Nanobody designs against CcmA

The target is the cell shape determination protein CcmA from Crocinitomicaceae.

Target sequence: MFKGGNGKAAGPANSPDRLNRIVEGTSIKGDVKTDSNFRLDGTLEGTLDSTGKLVIGTTGKIVGEIVCANADIEGEIQGNIKVDGLLMIKSTAKIVGNIVAGKIGIETGAKFEGNCNMSNAPVEVTNNFVKEVEAENEEELVY

Starting nanobody, numbered sequentially: QVQLVESGGGLVQPGRSLRLSCAASSYTLSSWLVAWYRQAPGKQRELVASILATGRIKYADSVKGRFTISRDNGKNTVYLQMNSLKPEDTAVYYCNVRIFDLWGQGTQVTVSS

Predicted structure:
């Protein structure tokens, strides 16, 4: 038998390579925090915070707000996603909402409707375009 | 630099009400998860309430039924209606935009006789 005394206190450290996976057919309403890689093939309504990689499979759907280190999206997002590293939007993905990510890959076939912010800062609403519209409403010009 | 601005704090007697406001002048709050946090002296900052862009709302158990978070997109403002205030609600209340970790300077709420 392996040293029982040491195995005593140590049961094994956290199982290496533990993957958090939510399979198709599972629905969560709430907030999820994890320090591990996370794969979603079911549905989440709420928030997801991960310090690891997020994979949303083709059957996966999130309605809400996501923050993660890296992400591969094959499924659907309605809401917001912030990715600190690389966001890969795969060919089957559908995203409606806002993306905050400095590094983005988009495969042919992916669908995105919304805003993308690659500066990692809040988007300011004030700009010359808004001022021009206010000043020139009566003298319309082609833009 | 764009900041969140909290207002509506003050000194009130127990059982009274206050309404806090969180406004931003340069960007749209309706697009993001906005939360209210509070911090009492010597304690950790704790979540009070949050509202997602989709309208989903969450409350801390200690305030459920007494506090209401709401959003007015026309005014670009998020509110915290605080009813039936108790001395233990005394804290600095902060508005937060979760995804950018953006905070206001806070507004003091004091509930005492």
């Amino acid at each position: 038998m392996f040293k029982g005394g040491n195995g005593k206190a140590a049961g094994p450290a956290n199982s290496p390579d533990r993957l958090n996976r939510i399979v198709e057919g599972t629905s969560i309403k709430g907030d999820v925090k994890t320090d591990s890689n996370f794969r979603l093939d079911g549905t989440l309504e709420g928030t997801l915070d991960s310090t690891g990689k997020l994979v949303i499979g083709t059957t996966g759907k999130i309605v809400g707000e996501i923050v993660c280190a890296n992400a591969d999206i094959e499924g659907e997002i309605q809401g917001n996603i912030k990715v600190d590293g690389l966001l890969m939007i795969k060919s089957t993905a559908k995203i409606v909402g806002n993306i905050v990510a400095g590094k983005i890959g988009i495969e042919t076939g992916a669908k995105f409707e919304g805003n993308c912010n690659m500066s990692n800062a809040p988007v300011e609403v004030t700009n010359n375009f808004v001022k021009e519209v206010e000043a020139e409403n009566e003298e319309e010009l082609v833009y | 630099q764009v900041q969140l601005v909290e207002s509506g704090g003050g000194l009130v007697q127990p059982g009274r009400s206050l309404r806090l406001s969180c406004a931003a002048s340069s960007y749209t709050l309706s697009s993001w998860l906005v939360a209210w946090y509070r911090q009492a002296p010597g304690k950790q900052r704790e979540l009070v309430a949050s509202i997602l862009a989709t309208g989903r709302i969450k409350y801390a158990d200690s305030v459920k039924g007494r506090f209401t978070i709401s959003r007015d997109n026309g005014k670009n403002t998020v509110y915290l209606q605080m009813n039936s205030l108790k001395p233990e609600d005394t804290a600095v209340y902060y508005c937060n935009v979760r995804i950018f970790d953006l905070w206001g300077q806070g507004t003091q709420v004091t509930v005492s006789s």

All structures here are computed rather than measured, as is every judgement that a change strengthens, weakens or preserves binding.

The first design makes the binder replacements Y27->V in CDR1 and F100->W in CDR3, and predicted engagement improves. Like phenylalanine, W100 rests on target V100, A121 and P122, but its larger ring also reaches K82 and N120. V27 gives up most of tyrosine's contact with target P122. The broader ring is a plausible source of the gain, though neither replacement is tested alone. Both enter the baseline.

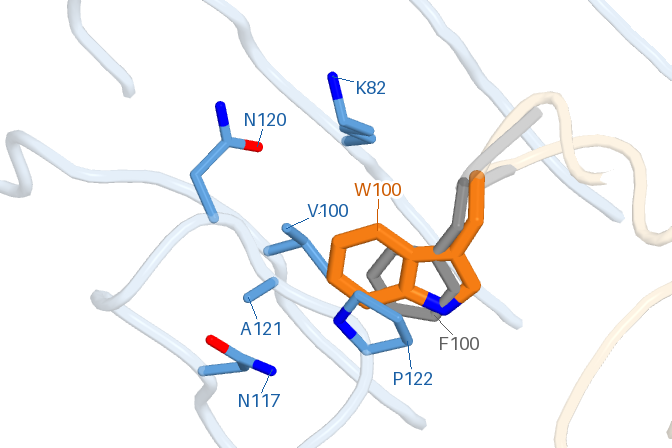
F100->W beside target K82, V100, N120, A121 and P122, with the old side chain gray, the new one orange and target residues blue. Throughout, dashed lines are the polar contacts of just the one model drawn; the text counts only contacts that most of the models share.

The variant with T54->I in CDR2 and R98->S in CDR3 shows much weaker predicted binding and cannot be placed reliably. Baseline T54 only grazes target Q78, whereas R98 forms salt bridges with target D49 and E65, lies against T47 and hydrogen-bonds to the L48 backbone. Serine lacks the necessary charge and reach, making it the likelier cause.

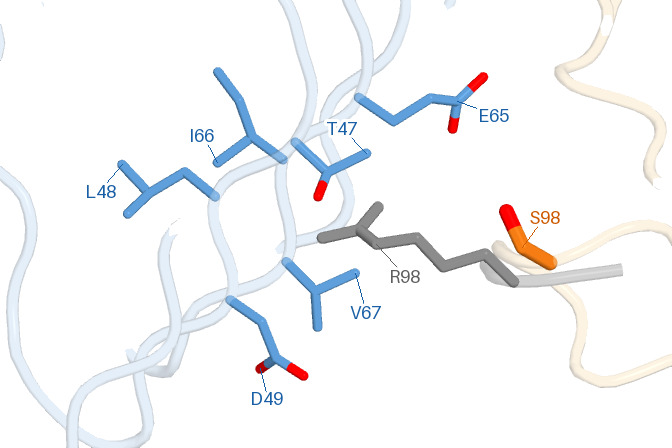
R98->S near target T47, L48, D49 and E65.

Introduced into the baseline, R98->H and L102->P in CDR3 produce a large predicted loss, with no dependable pose. Histidine is shorter than arginine and mostly neutral, a poor partner for target D49 and E65. L102 only brushes target P122, but proline could also distort the loop.

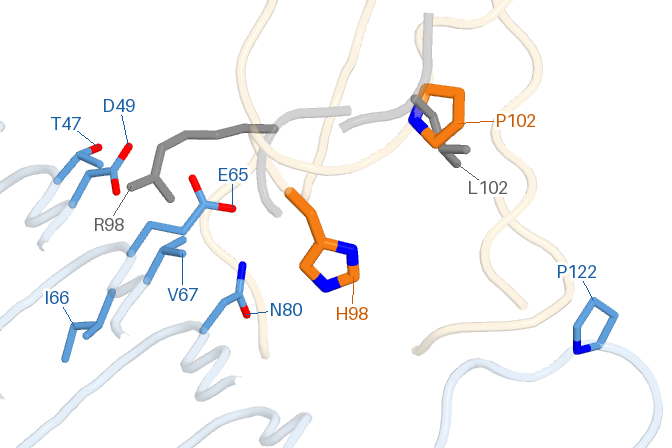
R98->H and L102->P with target D49, E65 and P122.

With V27->R and L52->A, the latter in CDR2, modelled engagement falls sharply. R27 skims target V123 instead of P122, and A52 loses leucine's contact with target G64. Binder V2 also leaves P122, while binder L33 gains contact with E65. Either replacement could be responsible.

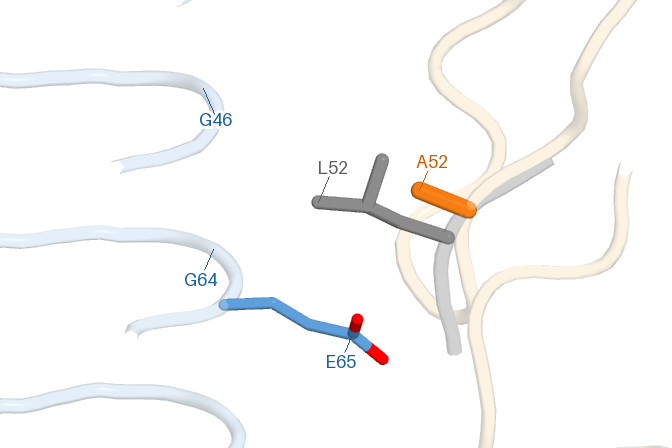
L52->A near target G46, G64 and E65.

The CDR1 variant S31->N, W32->Y shows reduced predicted binding. N31 keeps serine's backbone hydrogen bond to target N80 and adds one to N98, and binder L33 gains contact with E65. However, tryptophan covers target N80, N98 and V100, while tyrosine retains only N80. The lost coverage probably outweighs the additions.

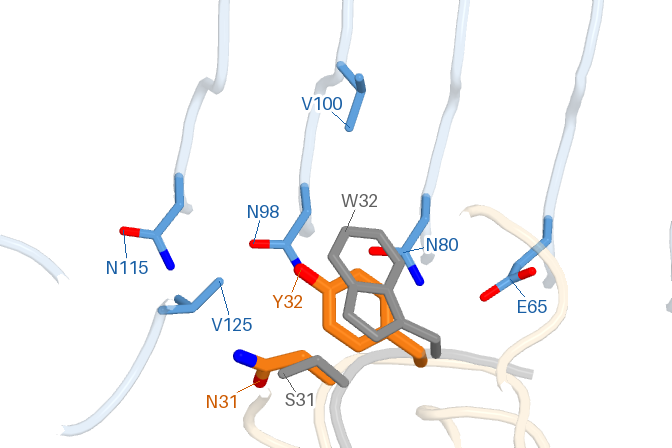
S31->N and W32->Y with target N80, N98 and V100.

Introducing R98->G and I99->L in CDR3 produces a large predicted loss and leaves the pose uncertain. Glycine removes the side chain that pairs with target D49 and E65, and loosens the backbone. Leucine may also alter the fit of I99 against target E65, N80 and K82, but its effect cannot be separated.

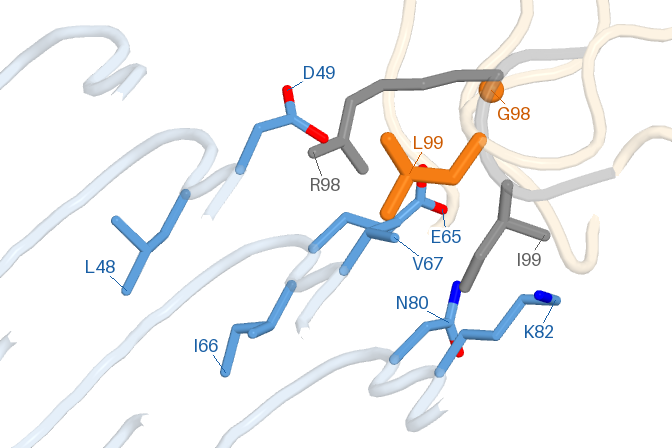
R98->G and I99->L laid onto the baseline pose, near target D49, E65, N80 and K82.

For S26->Y and S31->R in CDR1, computed engagement is far lower, and the nanobody docks differently. Position 26 moves from target V123 to V63. R31 trades the backbone bond to target N80 for salt bridges with D49 and E65, the baseline partners of binder R98. New salt bridges need not help when they come with a different pose.

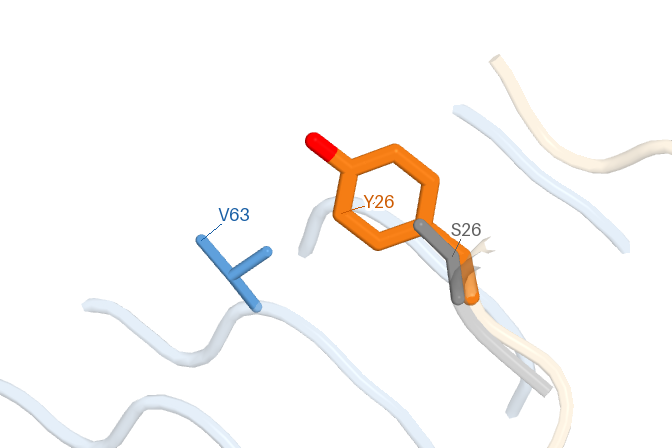
S26->Y near target V63, with the old binder laid onto the new pose.

The variant with V27->Y and the CDR2 replacement R56->Y shows weaker predicted binding. Y27 regains fuller contact with target P122, Y56 keeps arginine's contact with E45 and adds G46, and binder L33 meets E65. These added contacts do not explain the decline.

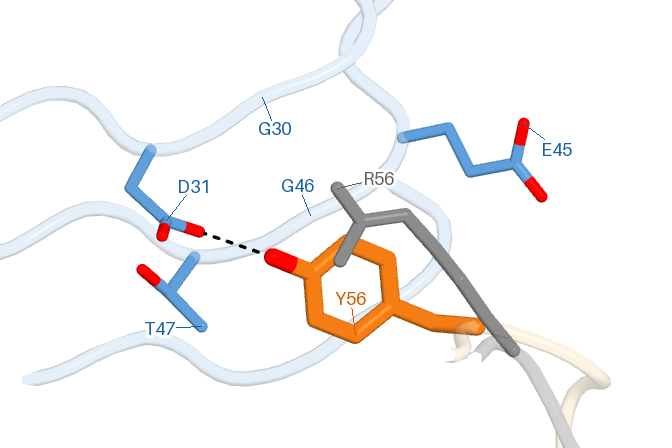
R56->Y beside target E45 and G46.

V27->T and W100->M together produce a large predicted loss. Neither new side chain holds a stable contact, and binder V2 leaves target P122, although binder L33 and I99 gain contacts with E65 and I81. Flexible methionine probably cannot replace a broad ring across target K82, V100 and N120 through P122.

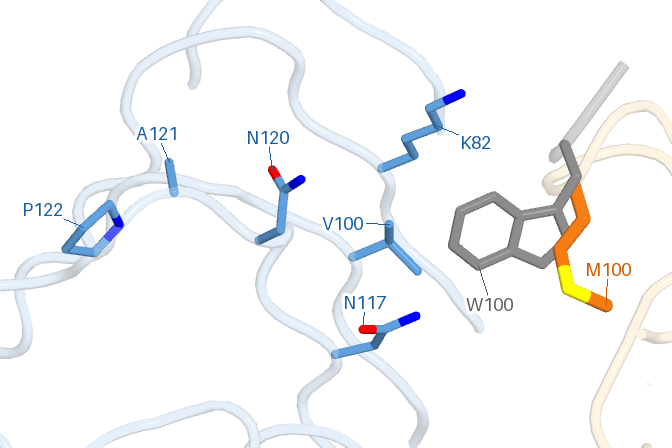
W100->M near target K82, V100, A121 and P122.

With R56->K and W100->G, predicted engagement drops steeply and no credible pose emerges. Lysine preserves the positive charge near target E45, whereas glycine strips away the whole ring covering target V100 and P122. The missing ring is the more likely problem.

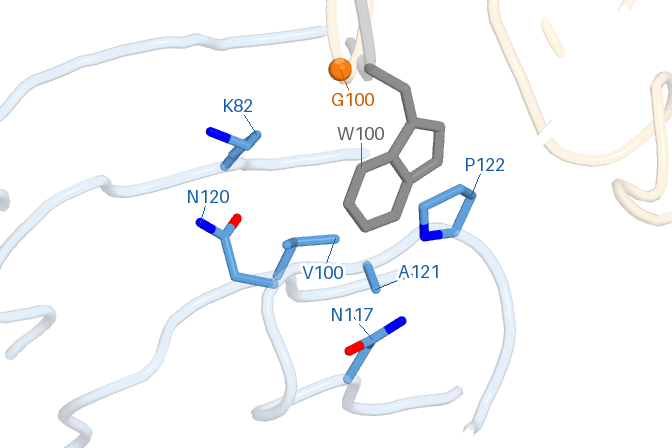
W100->G laid onto the baseline pose, near target V100, A121 and P122.

The I99->K, L102->F variant shows far weaker predicted binding, and its placement is unreliable. Lysine might pair with target E65, but it also puts a charge near target K82, where isoleucine provides nonpolar packing. Phenylalanine adds bulk at a marginal contact with target P122 and may share the cost.

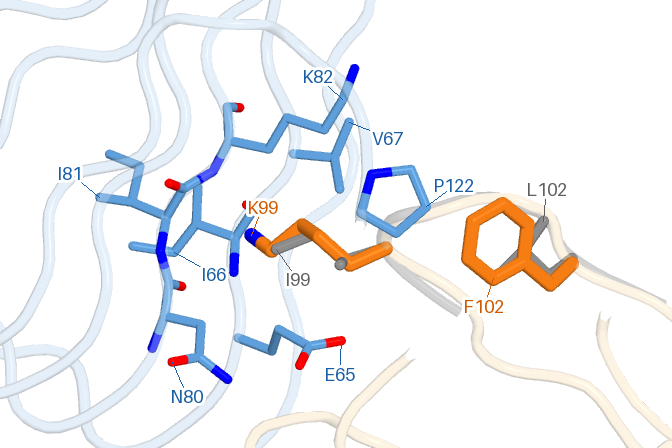
I99->K and L102->F laid onto the baseline pose, near target E65, K82 and P122.

Introduced into the baseline, L52->P and R56->Y produce a predicted gain. P52 loses leucine's contact with target G64, while Y56 lies against K29 as well as E45. Binder T54 settles onto target Q78, and L33 onto E65. Proline may shape CDR2 favorably, and a neutral ring may suit the neighboring lysine and glutamate. Since Y56 also appears in an earlier, weaker design, its value may depend on its companions. Lost G64 contact alone now seems an unlikely explanation for the L52->A result. Both replacements join the baseline.

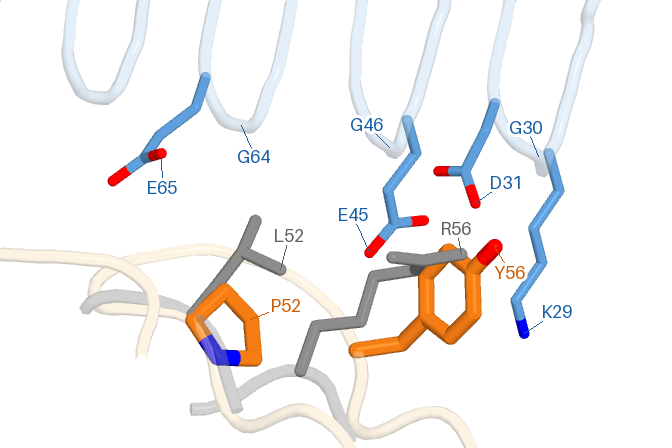
L52->P and R56->Y with target K29, E45 and G64.

For Y56->F and R98->I, modelled engagement is greatly reduced, with no trustworthy pose. Phenylalanine keeps a ring for target K29 and E45 but drops the hydroxyl. Isoleucine cannot form salt bridges with target D49 and E65, and the earlier losses involving R98 make it the stronger suspect.

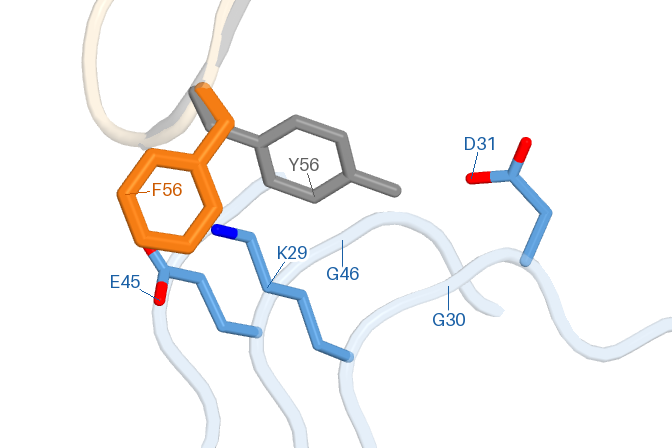
Y56->F laid onto the baseline pose, near target K29 and E45.

The variant with L33->Y in CDR1 and I99->Q shows much lower predicted binding and no well-defined placement. Baseline L33 both touches target E65 and makes a backbone hydrogen bond with it, and I99 fits against E65, N80 and K82. Added bulk at 33 or polarity at 99 could upset this close fit.

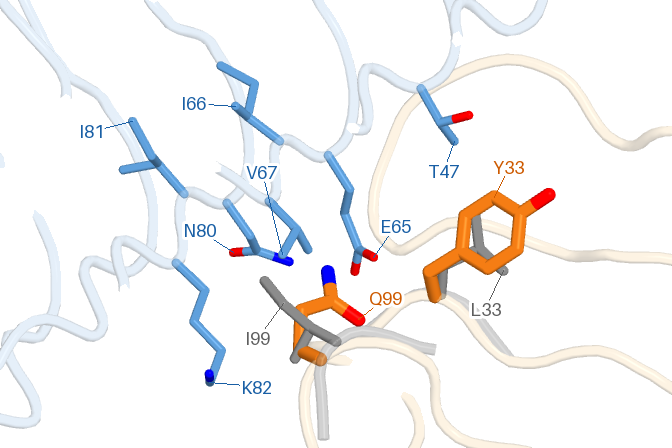
L33->Y and I99->Q laid onto the baseline pose, near target E65, N80 and K82.

Introducing L33->P and Y56->W produces a large predicted loss, and the pose is unresolved. Proline lacks an amide hydrogen and restricts the backbone, which could break the bond to target E65. Tryptophan may also be too large for the site at target K29 and E45.

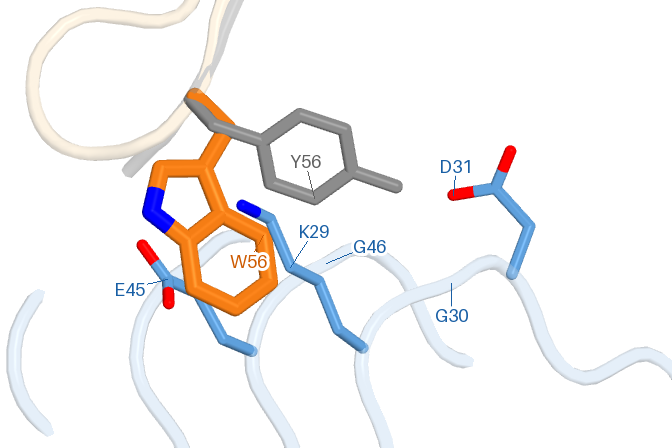
Y56->W laid onto the baseline pose, near target K29 and E45.

With S26->W and W32->E, computed engagement falls far below the baseline, and the nanobody cannot be positioned with confidence. S26 only grazes target V123, but W32 spans N80, N98 and V100. Glutamate removes that flat surface and may be repelled by nearby target E65, though the bulk at 26 could also contribute.

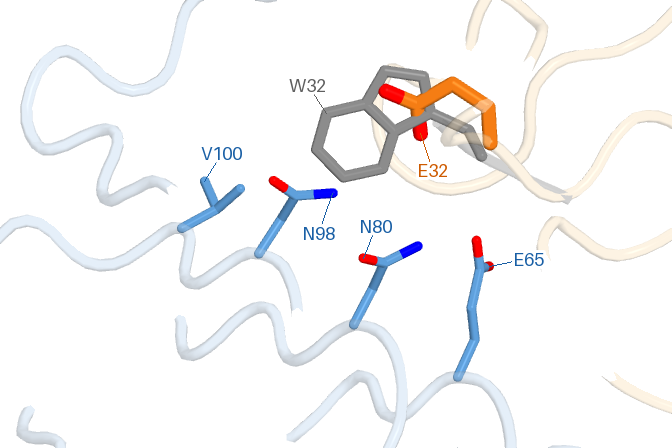
W32->E laid onto the baseline pose, near target E65, N80, N98 and V100.

The S26->G, W32->Y variant shows reduced predicted binding. G26 lightly touches target P122 as well as V123. Y32 loses target N98 and V100 and merely skims E65 and N80. Both designs carrying Y32 lose coverage and fare worse, suggesting that this site prefers the larger ring.

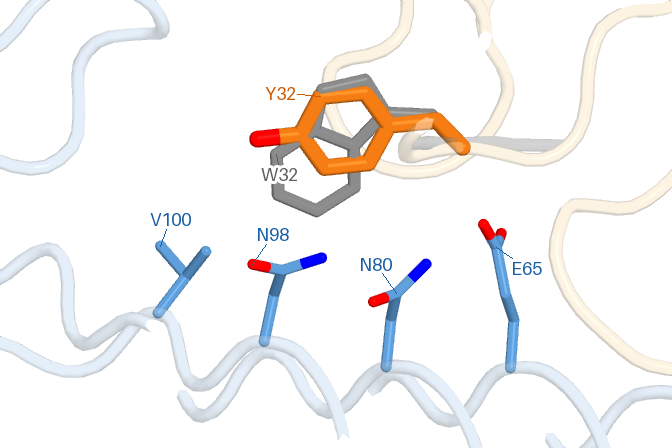
W32->Y beside target E65, N80, N98 and V100.

The best design overall carries Y27->V, L52->P, R56->Y and F100->W. It is predicted to bind far better than the starting nanobody, with a confidently modelled interface.

Final sequence: QVQLVESGGGLVQPGRSLRLSCAASSVTLSSWLVAWYRQAPGKQRELVASIPATGYIKYADSVKGRFTISRDNGKNTVYLQMNSLKPEDTAVYYCNVRIWDLWGQGTQVTVSS

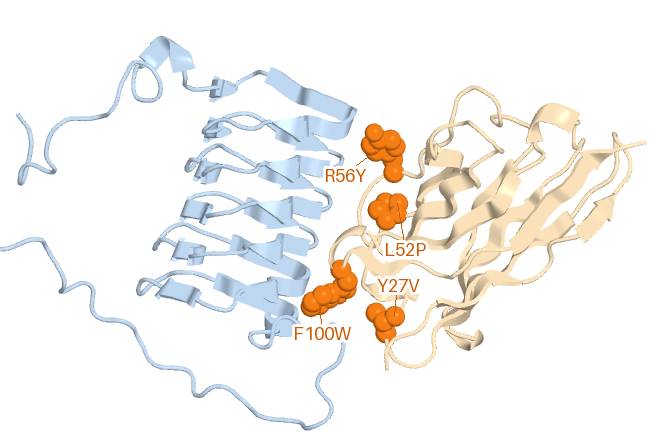
The final complex, with the target pale blue, the binder pale orange and side chains that differ from the start as orange spheres.

The predictions favor a binder with a long, positive side chain at 98, where arginine pairs with target D49 and E65. They favor broad rings at 32 and 100, with W32 over target N80, N98 and V100, and W100 over target V100 and N120 through P122. Nonpolar L33 and I99 fit around target E65, supported by backbone hydrogen bonds from binder 31 to N80 and 33 to E65. In CDR2, the preferred combination is P52 with Y56 against target K29 and E45, alongside K58 paired with target D31.

Because every design changes a pair of residues, these preferences are inferences. The predictions argue against removing the charge at 98, shrinking either tryptophan, making 99 polar, placing proline or a ring at 33, or adding bulk at 26 and 31.